Substitutions in a helical minibinder against a Pseudomonadaceae ATPase

Target ATPase sequence (possibly a single domain): MKIERFEDLIDWTRDTHNLLARCMARCSDKHEETRAKWLLVYIADHERALAETIDKIEKHADPKALHTWIYDYLARNPVLRNQACKSYDTMTVEEISLDIFLTHNQVIDLYRSLARRAEIDGARELAEDLLRLEEHETMRLAQQVNRIHEM

Starting binder sequence: MEEADRLFKLMIKIRRPLNRLVLKTATSKDMLYVLNAEEDEVMDFLFSIIKEVREEEERRERERERR

The two are predicted to dock like this:
Amino acid sequence: MKIERFEDLIDWTRDTHNLLARCMARCSDKHEETRAKWLLVYIADHERALAETIDKIEKHADPKALHTWIYDYLARNPVLRNQACKSYDTMTVEEISLDIFLTHNQVIDLYRSLARRAEIDGARELAEDLLRLEEHETMRLAQQVNRIHEM
Amino acid sequence: MEEADRLFKLMIKIRRPLNRLVLKTATSKDMLYVLNAEEDEVMDFLFSIIKEVREEEERRERERERR
């Protein structure tokens, strides 16, 4: 995937959440520990709904915002090249949790940087909306992950 | 774990429409906060039931292993 415009970053974000959802659902079938299976199913459902929401936001977004060129340093961020399904079926509940939290924080950092640097009002507003969504959904996920740990 | 697993799957089915309702308000700070708190109360209750069922199943399993 080539990332040059804001819409490319949003597409990458949606696709990243969808990949996590599919990968975690498949790995839940293979995992042998009950709480890990439950965690993977829960996160997969969370990630799928988030991807659907991001897709809807993109479809209704201002074309001027979507077609905004993003800065070279942002487009070359190594996190944008790391779309791979990990072997969650071999991880503990704690390892899975740390991985999903790290992934969400990397996405948050990308959008925070874009929102801070955007010069066009429409692009800044869209970046702030997506940042707010990612931050809030990370908080909601963390709350439920904590409950699964204590089961 | 059969009963706890069935209840967990039911919880996922209940959570889906609630989760989508919360996500629909993601661009409204006031509504998102309110709906998130209501969702959290529902989820707290559902997880507490699943935990109780799992703990009872584990107790019965430990009793079988001591024979």

The site is mostly helical. The binder's first helix lies along target Trp38, Val41, Tyr42, Asp45 and His46, while its second follows target His136, Arg140, Gln144, Arg147 and Met151. All structures and binding outcomes here are computed, and none comes from an assay. Each variant is built on, and compared with, the best design so far.

1. F8Q replaces binder Phe8, which packs against target Trp38, Val41 and Tyr42. The prediction flags a large affinity loss. No reliable pose emerges, probably because a polar amide is a poor partner for this hydrophobic patch.

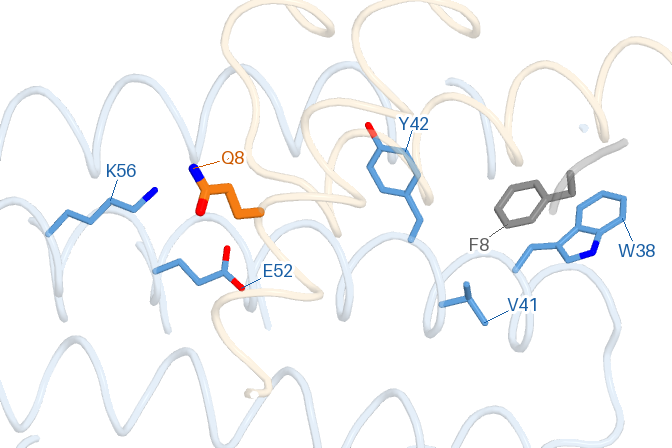
F8Q overlaid on the earlier pose near target Trp38, Val41 and Tyr42, with the old side chain gray, the new orange and target residues blue. These views use one predicted model apiece and draw its polar contacts as dashes; a bond that most other predictions lack is treated as absent in the text.

2. F8L and M11F change that same Phe8 and binder Met11, which rests on target Tyr42. Together they seem to hurt predicted binding badly. The model cannot place the binder with confidence, and either substitution, or their combination, could be responsible.

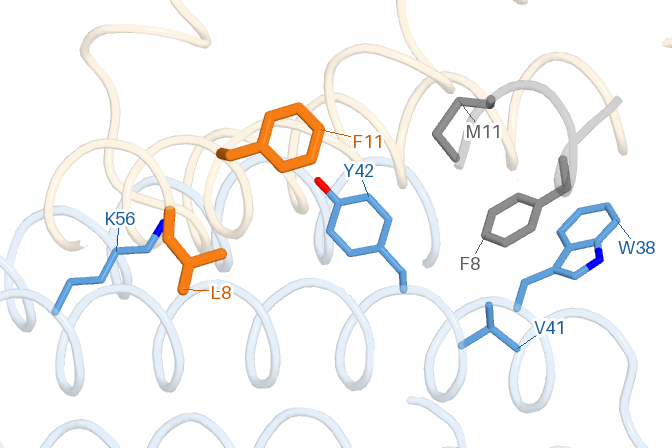
F8L and M11F overlaid on the earlier pose near target Trp38, Val41 and Tyr42.

3. R15H comes with K51Y. Binder Arg15 packs against and hydrogen-bonds to target Tyr42 and His46, and salt-bridges Asp45, despite the like-charged Arg140 nearby. Binder Lys51 only grazes target Glu150 and Met151. The modelled complex binds far less tightly, with no dependable pose. I suspect the loss of Arg15's network, though the substitutions are not separated.

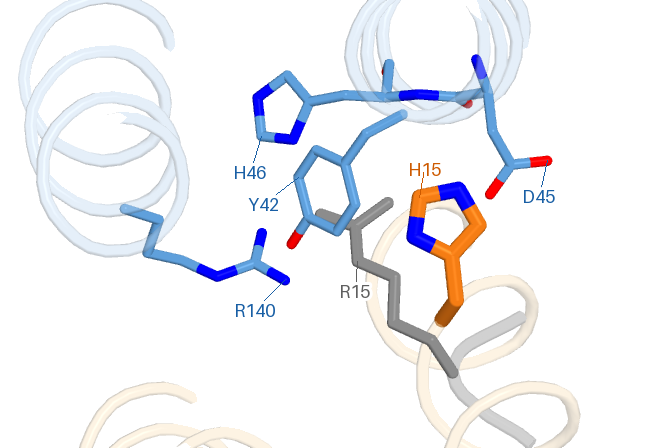
R15H overlaid on the earlier pose near target Tyr42, Asp45 and His46.

4. R15N changes only Arg15, the partner of target Tyr42, Asp45 and His46. A large affinity loss is predicted, and the docking is uncertain. Asparagine can hydrogen-bond, but presumably lacks the reach and charge to serve all three.

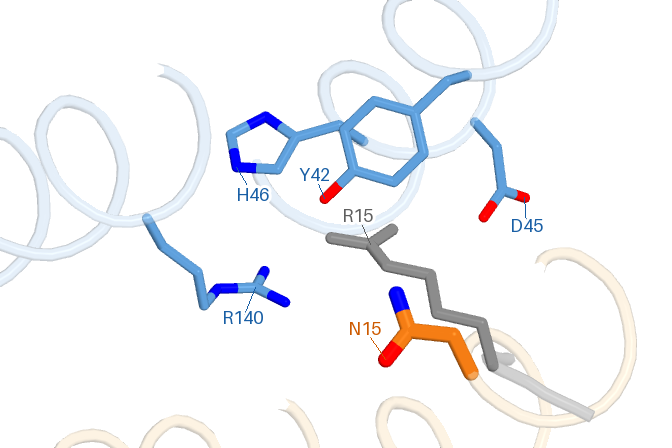
R15N beside target Tyr42, Asp45 and His46.

5. S replaces R in R15S, putting a small hydroxyl at the centre of the same network. This seems very damaging to predicted binding. Again no convincing pose appears; serine likely leaves a gap and target Asp45 short of a positive partner.

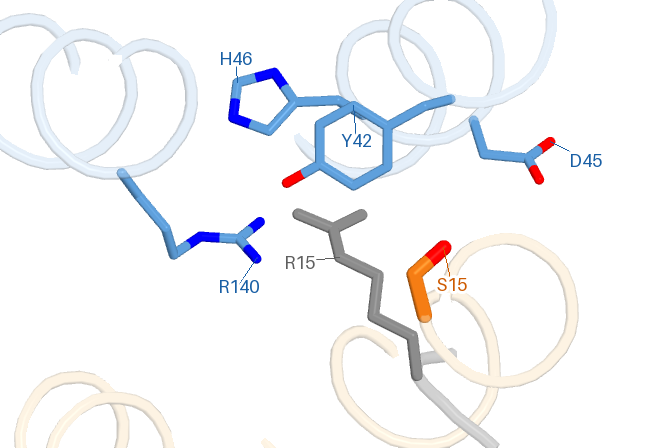
R15S beside target Tyr42, Asp45 and His46.

6. R16H replaces binder Arg16, which packs against and salt-bridges target Asp45 while sitting near Arg48. The complex is predicted to bind less tightly, and its pose is unreliable. Keeping the salt bridge may matter more than relieving repulsion from Arg48.

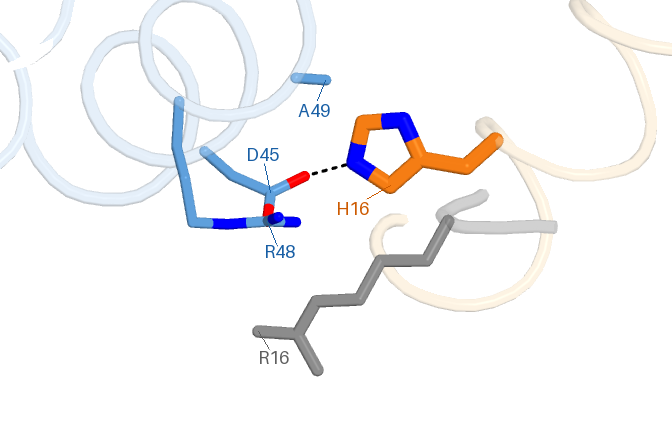
R16H beside target Asp45, Arg48 and Ala49.

7. N36T alters binder Asn36, which leans on target His136 from the second helix. The prediction flags an affinity gain. Thr36 keeps that packing, adds a hydrogen bond to His136 and also packs on target Arg140. Its hydroxyl and methyl plausibly suit a spot offering both kinds of contact. N36T is carried forward.

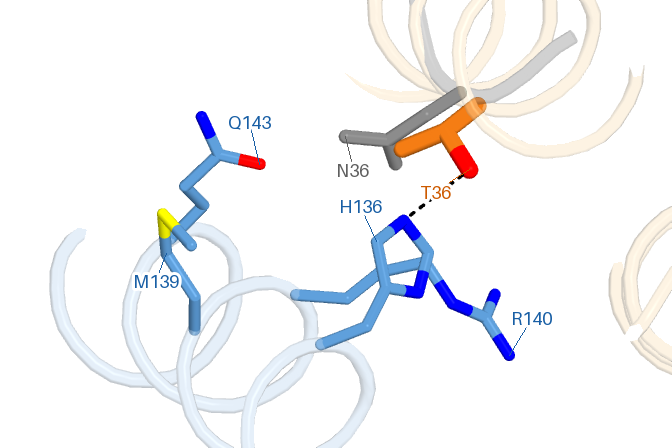
N36T beside target His136, Met139, Arg140 and Gln143.

8. F8H is paired with R54F. Binder Phe8 now touches target Ile148 as well as Trp38, Val41 and Tyr42; binder Arg54 packs on Trp38 and Met151, near the like-charged Arg35. Predicted binding suffers greatly. The pose shifts, neither new ring holds a steady contact, and binder Arg20 loses its salt bridge to target Glu52. Histidine may be too polar here, but R54F could also contribute.

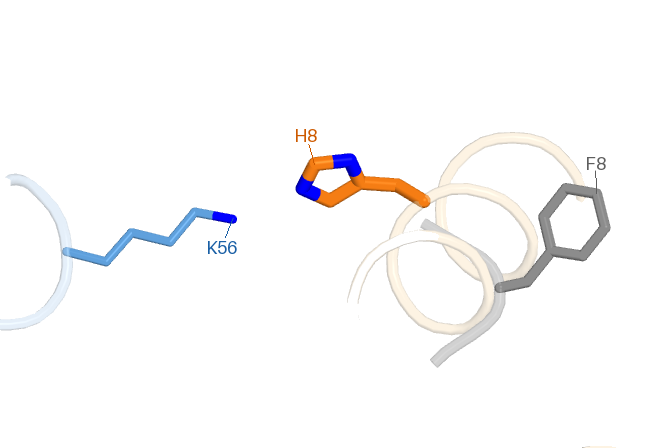
F8H near target Lys56, with the old binder overlaid on the new pose.

9. F8L and N19M change Phe8 in its hydrophobic patch and binder Asn19, which hydrogen-bonds to target Arg140. The modelled complex binds about as tightly as the best design so far, which is retained. In a shifted pose, Leu8 packs on target Trp38, Ile148 and Met151, and Met19 on Asp45. New packing may offset what is lost, so leucine seems tolerable in this combination.

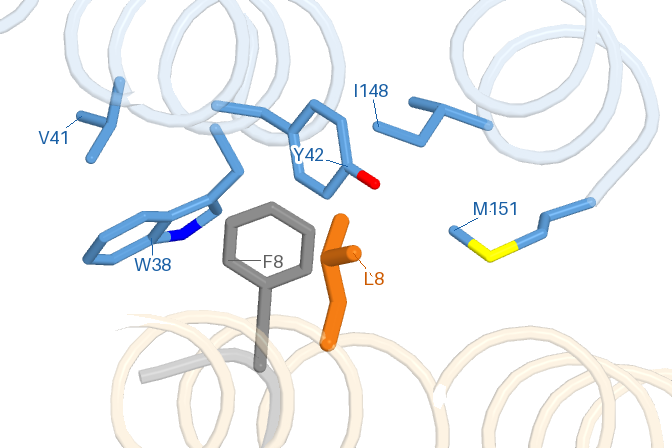
F8L beside target Trp38, Val41, Tyr42, Ile148 and Met151.

10. M11F, now alone, replaces the methionine against target Tyr42. An affinity loss is predicted. Phe11 still touches Tyr42, but binder Phe8 no longer does, and binder Asp40 loses a hydrogen bond to target Gln144. The rigid ring may crowd its neighbour.

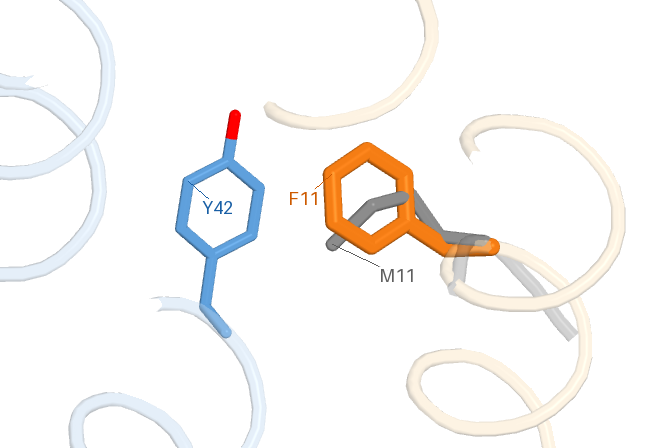
M11F beside target Tyr42.

11. R15F and F47I replace the networked Arg15 and binder Phe47, which covers target Gln144, Arg147, Ile148 and Met151. The pair seems to hurt predicted binding severely, leaving no trustworthy pose. Other Arg15 replacements do as much alone, so this says little about isoleucine at 47.

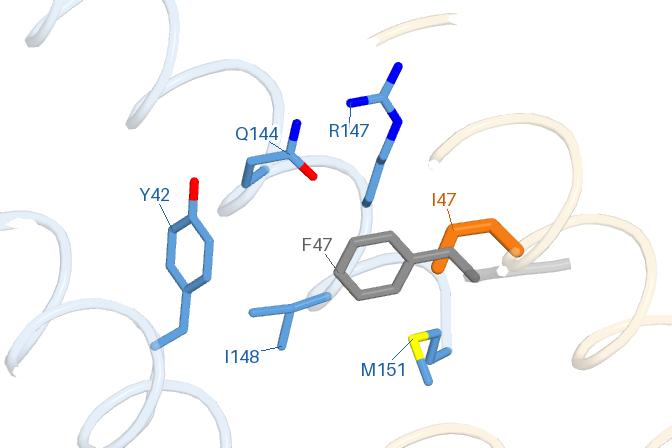
F47I beside target Tyr42, Gln144, Arg147, Ile148 and Met151.

12. L32E puts an acid in place of binder Leu32, which packs on target His136. The complex is computed to bind much less tightly, with no settled pose. Glutamate probably gives up hydrophobic packing and may be repelled by target Glu137.

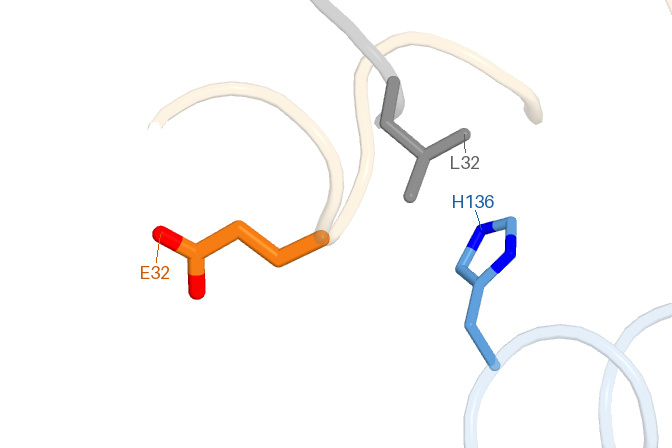
L32E overlaid on the earlier pose near target His136.

13. R54Y removes the binder arginine that rests on target Trp38 and Met151 near Arg35. The prediction flags an affinity loss. Tyr54 keeps both packing partners, so local contacts do not explain it. Elsewhere, binder Lys29 gains a salt bridge to target Asp129, but binder Arg15 and Asn19 lose hydrogen bonds to target Tyr42 and Arg140, respectively.

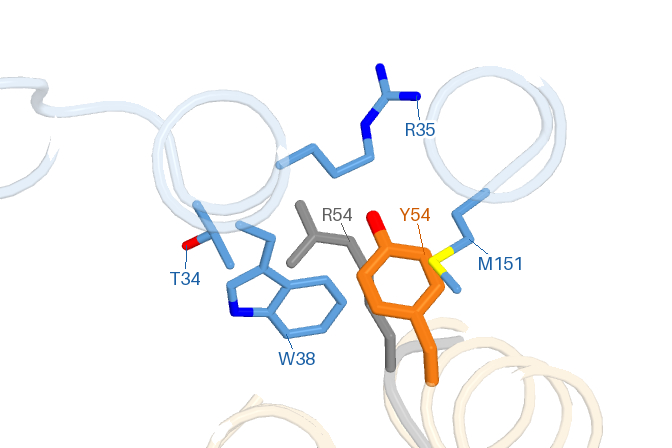
R54Y beside target Thr34, Arg35, Trp38 and Met151.

14. D5P replaces binder Asp5, which hydrogen-bonds to target Trp38. It seems to do major harm to predicted binding, and the binder's placement becomes uncertain. Proline cannot make that side-chain bond and may also distort the first helix.

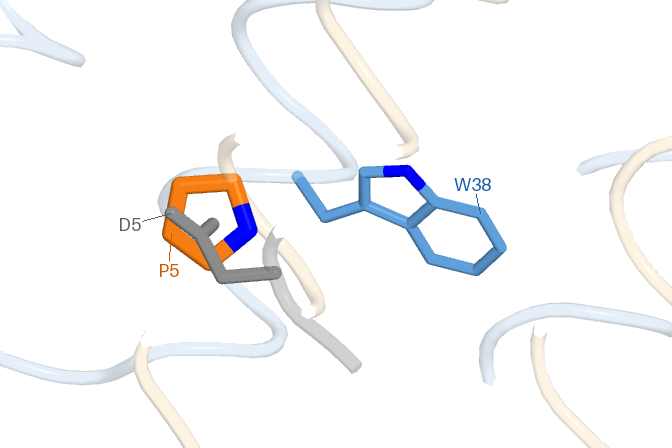
D5P beside target Trp38.

15. R20A and T36V change binder Arg20, salt-bridged to target Glu52, and Thr36, which hydrogen-bonds to target His136 and packs on it and Arg140. The modelled complex binds far less tightly. Ala20 has no steady contact, while Val36 keeps the packing without the hydrogen bond. Either missing polar link could matter, as could binder Met11 losing touch with target Tyr42.

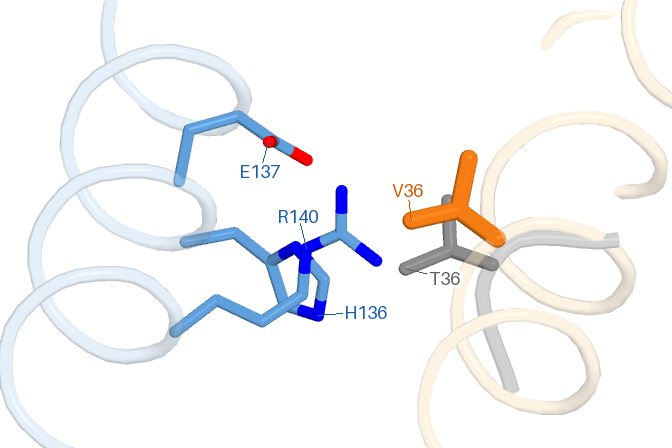
T36V near target His136, Glu137 and Arg140, with the old binder overlaid on the new pose.

16. D5S and R15K alter the binder's hydrogen bond to target Trp38 and its network with Tyr42, Asp45 and His46. A large affinity loss is predicted, with no credible pose. Lysine keeps the charge but may not reproduce arginine's multiple hydrogen bonds, though D5S clouds that reading.

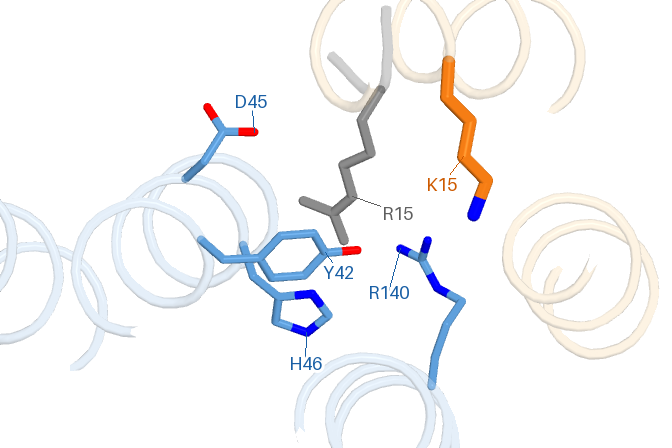
R15K overlaid on the earlier pose near target Tyr42, Asp45 and His46.

17. R16Y replaces the Arg16 that packs against and salt-bridges target Asp45. It seems to hurt predicted binding. Tyr16 packs on target Arg48 instead, and binder Leu23 loses contact with target Ala49 and Glu137. As with histidine, a ring apparently cannot make up for the charge pair.

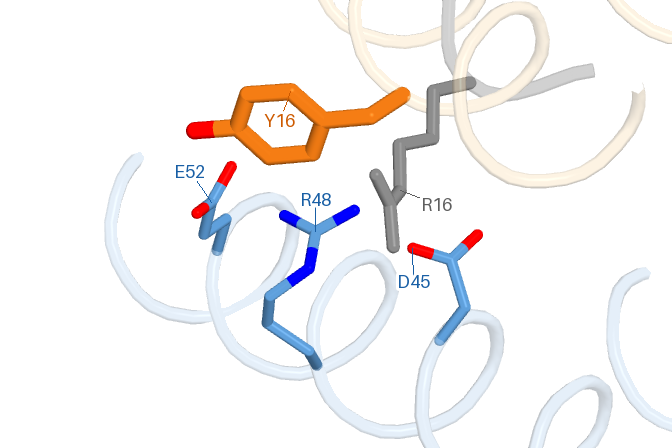
R16Y beside target Asp45, Arg48 and Glu52.

18. L32Y and E39Q change binder Leu32, against target His136, and binder Glu39, salt-bridged to target Arg140. The complex is predicted to bind far more tightly. Tyr32 packs on target Thr53, Leu133 and His136 and hydrogen-bonds to Glu137, while Gln39 holds Arg140 through a hydrogen bond. Binder Asn19 switches from Arg140 to target Asp45 and Ala49, and the Arg20 salt bridge disappears. Tyrosine's wider reach is an appealing explanation, but neither substitution is tested alone. Both are carried forward.

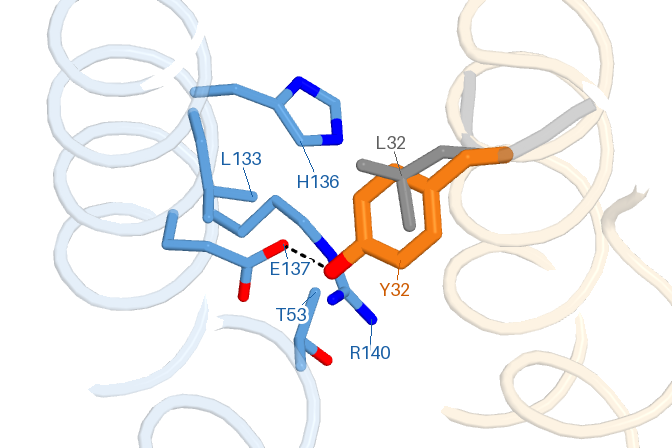
L32Y near target Thr53, Leu133, His136 and Glu137, with the old binder overlaid on the new pose.

19. A4S and R54Y change binder Ala4, against target Trp38, and Arg54, against Trp38 and Met151. The prediction flags essentially no affinity change, so the pair is not kept. Ser4 still touches Trp38, and Tyr54 adds packing on target Arg35. Small gains and losses elsewhere may cancel; the contacts do not show why R54Y fares differently here.

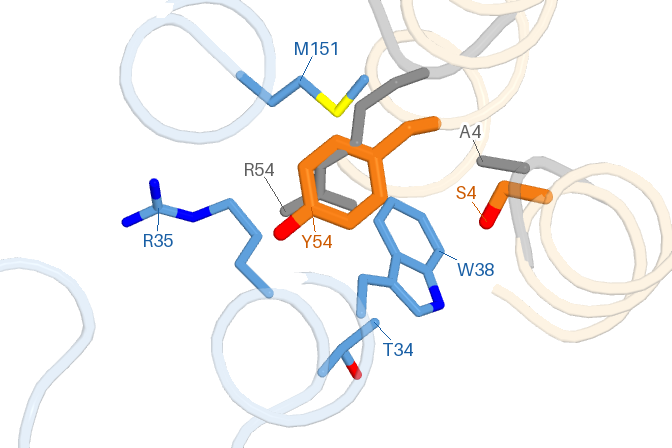
R54Y and A4S near target Thr34, Arg35, Trp38 and Met151.

The best design overall is variant 18, combining L32Y, N36T and E39Q. It has a confidently modelled interface and is predicted to bind far better than the start.

Final binder sequence: MEEADRLFKLMIKIRRPLNRLVLKTATSKDMYYVLTAEQDEVMDFLFSIIKEVREEEERRERERERR

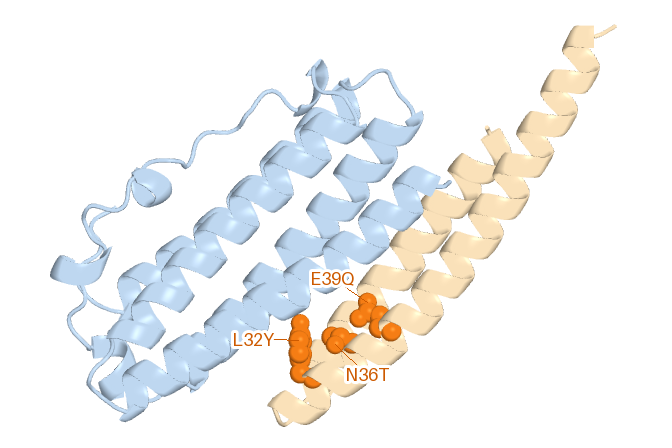
The final complex, with the target pale blue, the binder pale orange and side chains that differ from the start as orange spheres.

On the binder's first helix, the predictions favor a hydrophobic residue at 8, preferably phenylalanine, against target Trp38, Val41 and Tyr42, with flexible Met11 beside it and Asp5 bonding to Trp38. They favor arginine at 15 for target Tyr42, Asp45 and His46, and another at 16 for Asp45.

On the second helix, they favor threonine at 36 against target His136 and Arg140, and tyrosine at 32, reaching Leu133 and Glu137, together with glutamine at 39 facing Arg140. Binder Phe47 covers target Ile148 and its neighbours, though it is never changed alone. Aromatic replacements for binder Arg54 bring no predicted benefit. The things to avoid, by these predictions, are replacing either Arg15 or Arg16, polar residues at 8, phenylalanine at 11, proline at 5 and glutamate at 32.